# Nanobody variants against a winged helix-turn-helix protein

The target was a winged helix-turn-helix domain-containing protein from Nitrobacteraceae.

Target sequence: MTDHPCKGLGKAATNAFEAIAVNHQPHCSKVTLQRLLERGLIAREDRLMHFRDGLPPCRIAGYFVPLPVHYQWCTWASEQFGE

Starting nanobody, numbered sequentially: EVQLVESGGGLVQPGGSLRLSCAASGRISSFNVMAWYRQAPGKGRELVAGINSDGRTEYADSVKGRFTISRDNAKNTLYLQMNSLRPEDTAVYYCAALEVVPRGGLGLGYRYKFYWGQGTLVTVSS

Modelled complex:
Amino acid sequence: MTDHPCKGLGKAATNAFEAIAVNHQPHCSKVTLQRLLERGLIAREDRLMHFRDGLPPCRIAGYFVPLPVHYQWCTWASEQFGE
Amino acid sequence: EVQLVESGGGLVQPGGSLRLSCAASGRISSFNVMAWYRQAPGKGRELVAGINSDGRTEYADSVKGRFTISRDNAKNTLYLQMNSLRPEDTAVYYCAALEVVPRGGLGLGYRYKFYWGQGTLVTVSS
Repeated sequence: MTDHPCKGLGKAATNAFEAIAVNHQPHCSKVTLQRLLERGLIAREDRLMHFRDGLPPCRIAGYFVPLPVHYQWCTWASEQFGE
Repeated sequence: EVQLVESGGGLVQPGGSLRLSCAASGRISSFNVMAWYRQAPGKGRELVAGINSDGRTEYADSVKGRFTISRDNAKNTLYLQMNSLRPEDTAVYYCAALEVVPRGGLGLGYRYKFYWGQGTLVTVSS
């Protein structure tokens, strides 16, 4: 029986993890993001954003779920919601 | 309702190759994860390979380097290329799709929907 990667964490952390896992913007505090980063449940990947109106590009933070954690998450989901 | 239909299974000798296909009735680009699972006789289902909406792929250790998951959004089809097949790969292979959607408001979490195909049998036998 596989645990959710965020087992033992609060609802805000779990919601933020799931948002990141599905390529949505998380709606959470910086403390929540740092907690996920420190536990290795998400990782940071910065990107440059380019604007049409000639504005200089800006650096934006991107997050993703590392593959081993993502595999655990999918295994958990199949056990909870598969048949 | 989403329907997933697998094809391409069959009998193959060890070392051989097969390509499985999974046709979907819904738009596969809308699923957060699509995956192949397998179930050998007397065992539970296990995740074999997955591909998420951003194109990242993941594999069970037992198949890494031999299997490749891919999708074609235009054909609405998920594939599993299986090379260097072994007798222990014998199983019914199932296509699966995972839909993860917000419940409608901040703090309400996510709703999960998990869809399965009917399965296609792969037998690897000398």

All structures and outcomes were computed, and none was measured in a lab.

## CDR3 and the neighboring loops

Round 1 combined the binder edits L98V and Y112P and came out behind in the prediction. In the starting design, which served as the first reference, L98 lay against target A77. Binder Y112 hydrogen-bonded to target E18 and W73 and nestled among those residues, W76, A77 and F81. Proline cannot supply such bonds, but the variant had no reliable pose, and the two edits could not be separated.

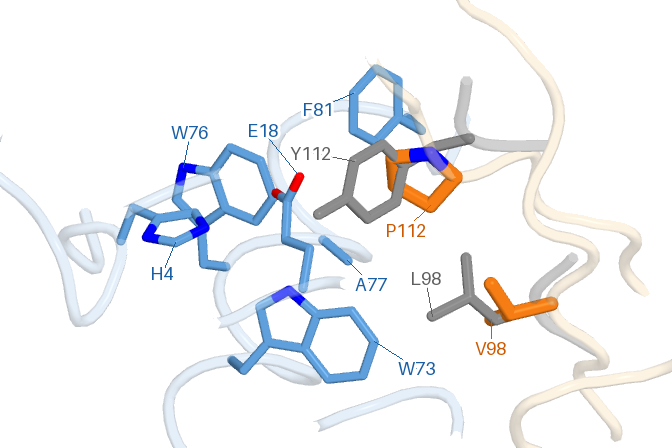
Y112P and L98V are overlaid on the reference pose, with old side chains gray, new ones orange and target residues, including E18, W73 and A77, blue. Only one of the repeated predictions is pictured each time, with dashes for its possible hydrogen bonds; a bond that most other predictions lack is treated as absent in the text.

Round 2, Y112F alone, was predicted to diminish binding sharply. Phenylalanine kept the ring and removed only the hydroxyl, yet the binder could no longer be placed with confidence. This suggested that the hydrogen bonds to target E18 and W73 mattered beyond aromatic packing.

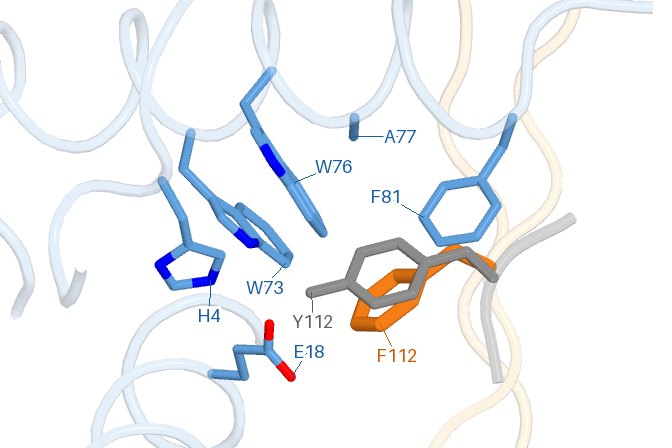
Y112F is shown with target E18, W73, W76 and F81.

In round 3, V33T left expected affinity about unchanged. Threonine, similar in size to valine, kept the contact with target C74 and added H70. Binder N32 gained contacts with target A21 and W73, while binder Y37 lost those with C74 and S78, possibly an even trade. The edit was not kept.

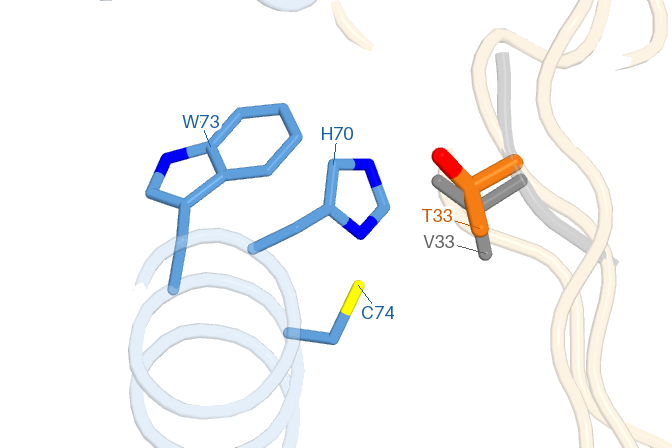
V33T appears beside target H70, W73 and C74.

Round 4 paired L98G with F114I and was computed to be strongly unfavorable. Binder F114 had covered target A77, S78, F81 and G82, with binder L98 also meeting A77. No dependable pose emerged, plausibly because both edits removed hydrophobic surface from the same patch.

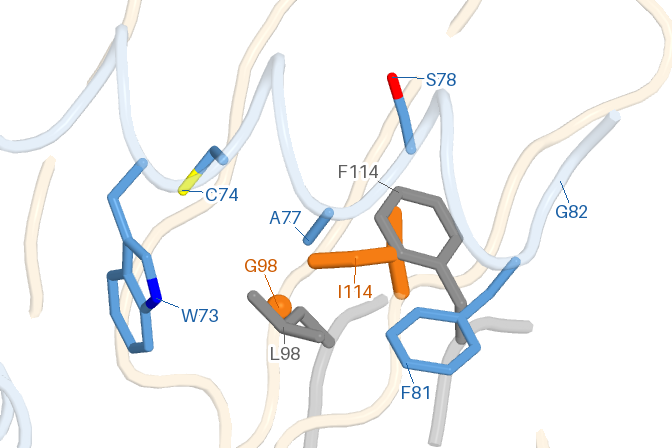
F114I and L98G are drawn with target A77, S78, F81 and G82.

With N32I and Y112M, the round 5 variant was expected to be a much weaker binder. N32 had rested on target V22, and the new contacts were uncertain. Methionine lacks both the ring and the hydroxyl of Y112, which could have sufficed for the loss, although N32I may have contributed.

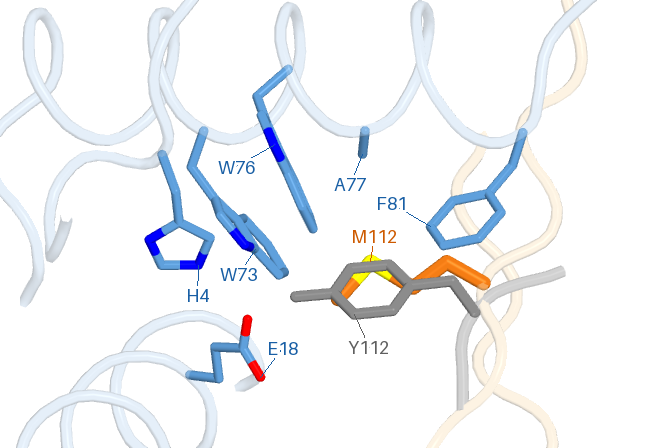
Y112M is shown near target E18, W73 and W76.

E58D and Y112P, in round 6, were expected to reduce affinity. Binder E58 had hydrogen-bonded to target H70 and the backbone of Y71. The shorter aspartate might not have reached them, but with Y112 also gone and the pose unresolved, its share was unknown.

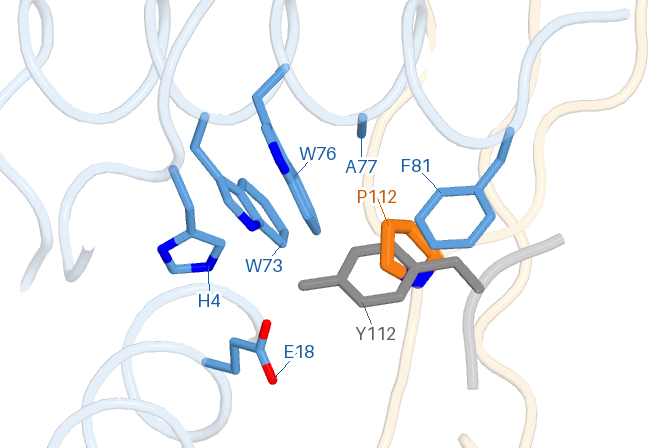
Y112P is overlaid on the reference pose beside target E18, W73 and F81.

Round 7 introduced Y110W, which came out far behind in the prediction. The tyrosine had lain across target E18, A19 and V22 and hydrogen-bonded to H24. The variant found no convincing placement, perhaps because tryptophan is bulkier and presents its hydrogen-bond donor in a different position.

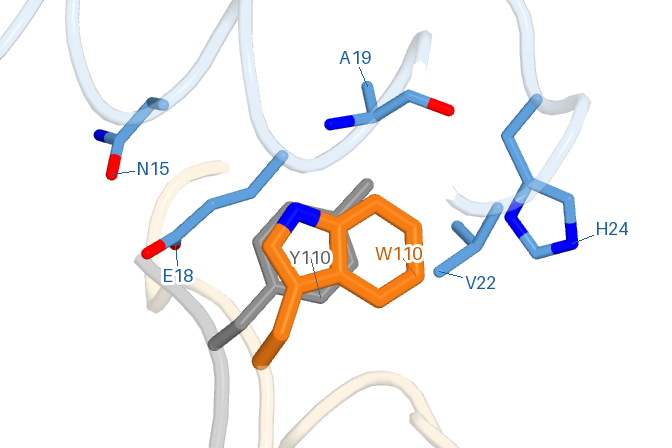
Y110W appears with target E18, A19, V22 and H24.

In round 8, R56Q with L98V was computed to be unfavorable. Binder R56 had leaned on target F64, and binder L98 on target A77. Both replacements were shorter and may have fallen short of these partners, though the pose was too uncertain to tell.

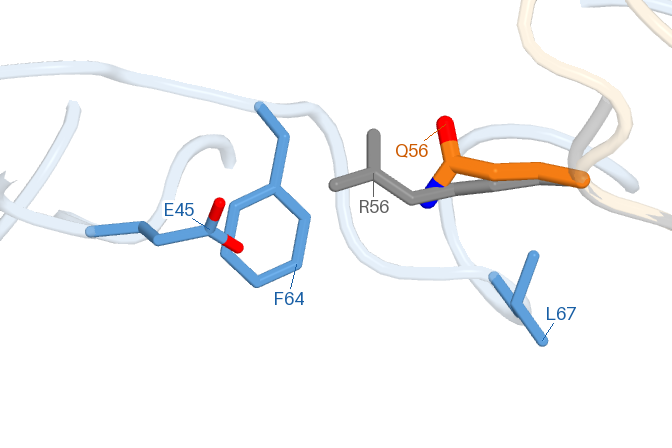
R56Q is overlaid on the reference pose near target E45, F64 and L67.

Round 9 brought L98Y and G107R, together predicted to diminish binding greatly. Binder G107 had only grazed target K11 and N15. Arginine there might repel the lysine, and tyrosine at 98 might crowd target A77, but no trustworthy pose supported either idea. The starting design remained the reference.

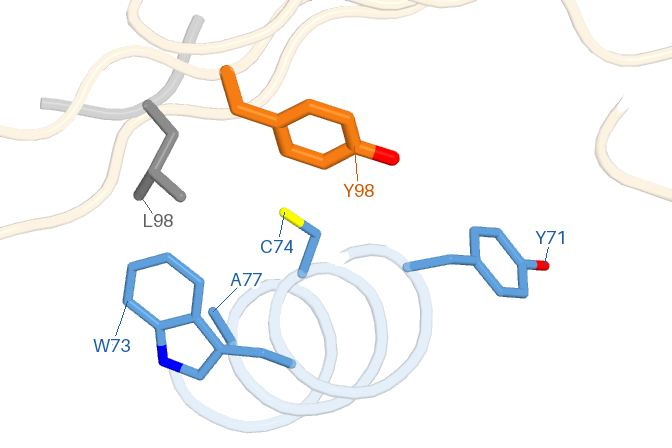
L98Y is drawn with target Y71, W73, C74 and A77.

## CDR1, CDR2 and the helix around target H70

Round 10 combined V33W and N52T, was expected to enhance affinity, and became the reference. Tryptophan kept valine's contact with target C74 and extended to H70, while threonine settled against H70, which asparagine had only brushed. Closer packing on this histidine may have outweighed the loss of binder E58's hydrogen bond to it and of binder Y37's contacts with target C74 and S78. Neither edit was tested alone.

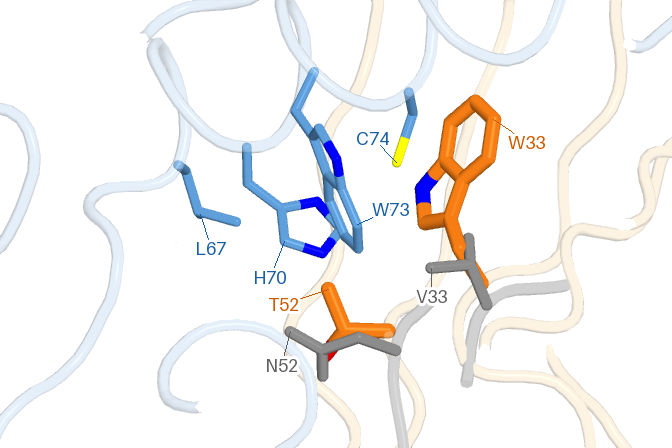
V33W and N52T are shown with target L67, H70, W73 and C74.

M34V, in round 11, came out ahead in the prediction and was carried forward too. Neither side chain made steady contact with the target. However, binder S53 gained a hydrogen bond to the backbone of target A21, and binder R56 gained packing against target F64. The smaller, branched valine may have acted indirectly by shifting the neighboring CDR2.

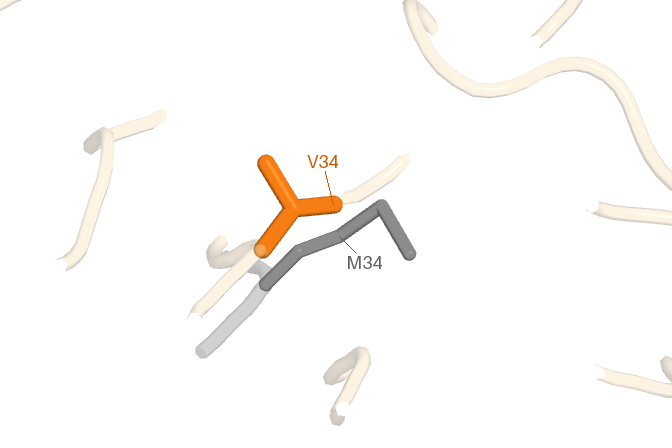
M34V is shown with no target residue close enough to draw.

## CDR3 beside target W73 and A77

Round 12, L98R with P102A, was computed to be highly unfavorable. In this reference, L98 touched target W73 and A77, while binder P102 skimmed target H24. The variant could not be placed reliably. A charge in a nonpolar patch was one possible cause, and a loop loosened by losing proline was another.

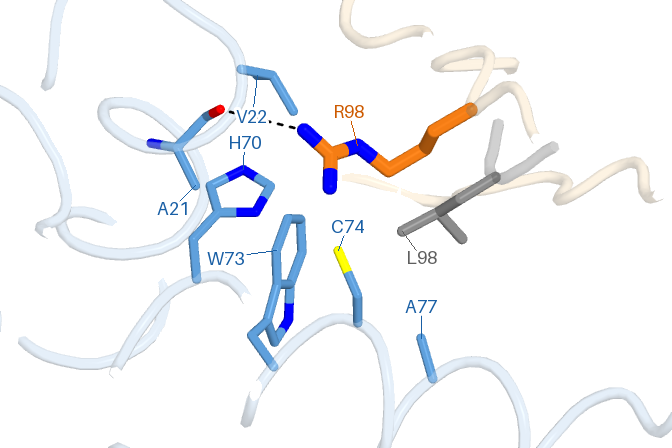
L98R appears among target V22, W73, C74 and A77.

## CDR2 between target N23 and Y71

In round 13, D54Q was expected to reduce affinity substantially. Aspartate had made only glancing contact with target N23 and F64, as glutamine did with I20 and N23, so direct contacts explained little. The binder's S53 and R56 contacts gained in round 11 disappeared, suggesting that aspartate helped shape the CDR2 turn.

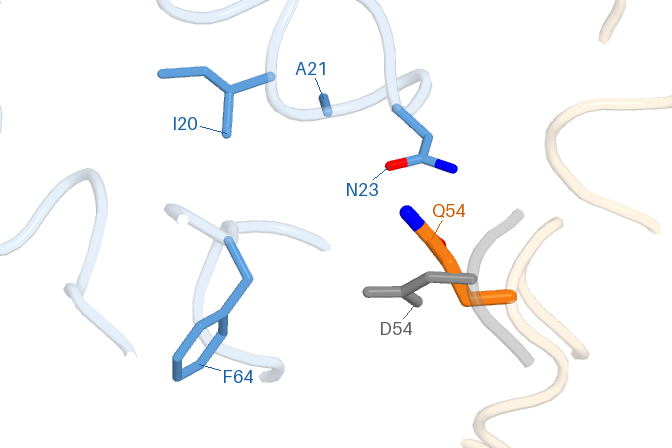
D54Q is drawn with target I20, A21, N23 and F64.

Round 14 made E58F, giving what was expected to be a weaker binder. Phenylalanine met only target Y71, as glutamate had, and binder R56 lost its hold on target F64. The ring apparently gained nothing to offset that loss.

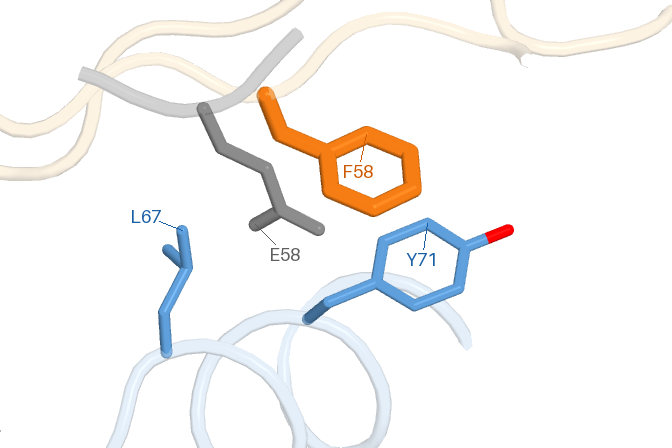
E58F is shown beside target L67 and Y71.

Round 15 paired E58F with the reversion W33V and was predicted to boost binding. Valine touched target C74 but not H70, and binder F58 now spread over target L67, H70, Y71 and C74. Binder Y37 regained its contacts, and the backbone of binder L47 hydrogen-bonded to target Y71, although binder L98 and Y110 gave up packing. Comparison with round 14 suggested that bulky W33 had kept the phenylalanine from seating on this helix. This variant became the reference.

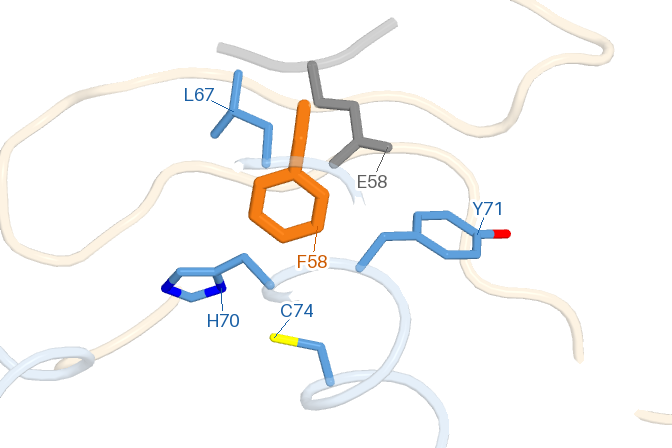
E58F appears with target L67, H70, Y71 and C74.

D54F came out behind in the prediction in round 16. The ring lay against target V22 and N23, where aspartate had scarcely reached N23. Binder S53, however, lost its contact with V22 and its hydrogen bonds to the target backbone at A21 and N23. As with glutamine, replacing D54 seemed to unsettle its neighbor.

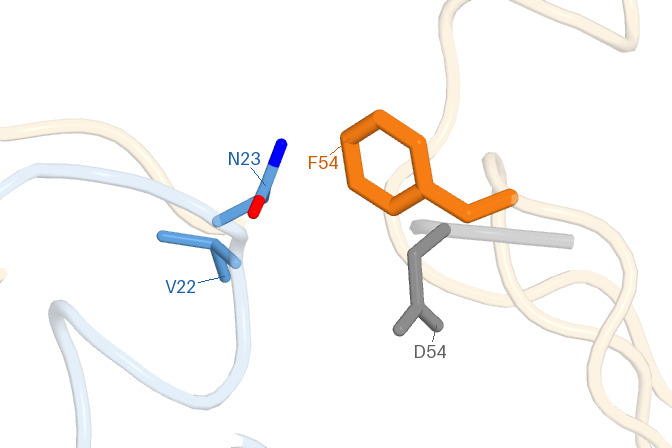
D54F is drawn beside target V22 and N23.

## Loops facing the target's N- and C-terminal helices

Round 17, N32F with G107Q, was computed to be roughly neutral and was not kept. Neither new residue held a steady contact, whereas N32 had touched target V22 and G107 had grazed K11 and N15. Gains elsewhere, including binder F31 against target H24, may have balanced losses such as binder S53's bond to target N23.

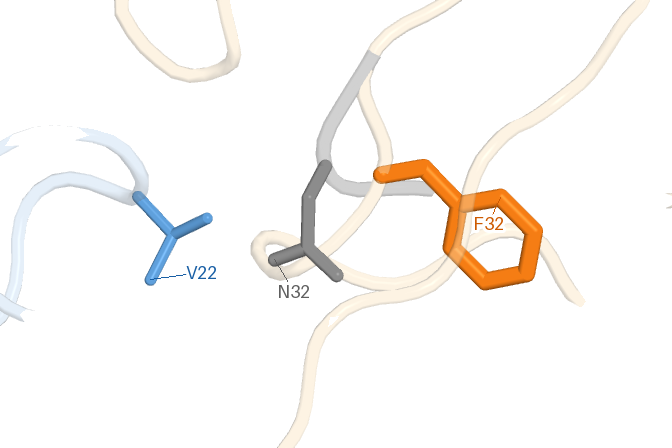
N32F is shown with target V22.

In round 18, G107E and F114N were predicted to diminish binding severely. Small, polar asparagine was probably a poor substitute for the ring against target A77 and F81. With no reliable pose, the effect of glutamate near target K11 remained unknown.

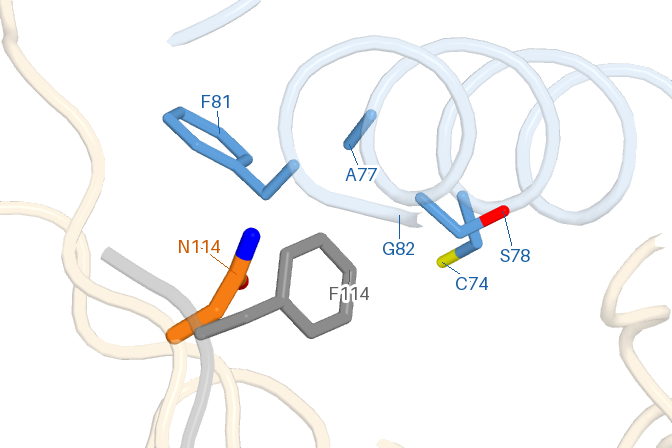
F114N appears with target A77, S78, F81 and G82.

Round 19 joined T52N to Y112P and was expected to give a far weaker binder. It removed both the threonine against target H70 and the tyrosine bonded to target E18 and W73. The pose was again uncertain, as with every Y112 replacement, so T52N could not be judged separately.

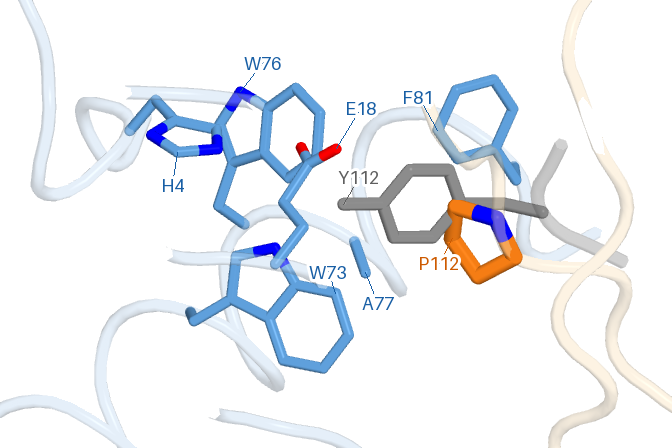
Y112P is drawn with target E18, W73, W76 and F81.

## The whole interface

The best design was that of round 15. It differed from the start by M34V, N52T and E58F, had a confidently modelled interface, and was expected to be a much stronger binder.

Final sequence: EVQLVESGGGLVQPGGSLRLSCAASGRISSFNVVAWYRQAPGKGRELVAGITSDGRTFYADSVKGRFTISRDNAKNTLYLQMNSLRPEDTAVYYCAALEVVPRGGLGLGYRYKFYWGQGTLVTVSS

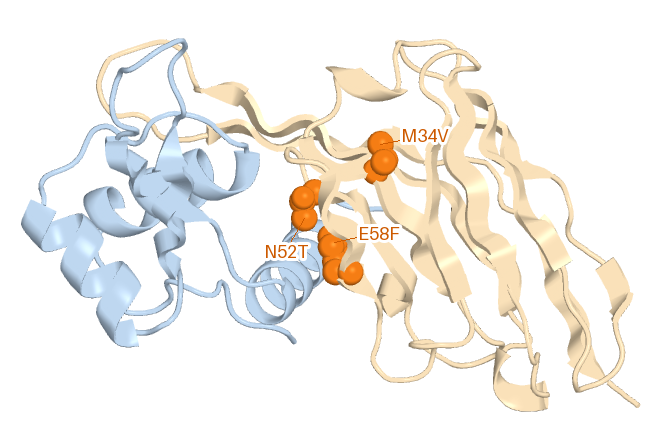
The final complex shows the target in pale blue and the binder in pale orange, with side chains that differ from the start as orange spheres.

In the binder's CDR3, the predictions favored tyrosine at 112, bonded to target E18 and W73, and tyrosine over tryptophan at 110, bonded to target H24. They also favored keeping hydrophobic L98 and F114 near target A77, though that evidence came only from paired edits.

Against the target helix from L67 to C74, they favored aromatic F58 alongside compact V33 and T52 in the binder. Binder V34 and D54 appeared to help indirectly, by positioning S53 to bond with the target backbone. The predictions argued against removing the binder's Y112 hydroxyl, putting glutamine or phenylalanine at 54, or combining bulky rings at 33 and 58.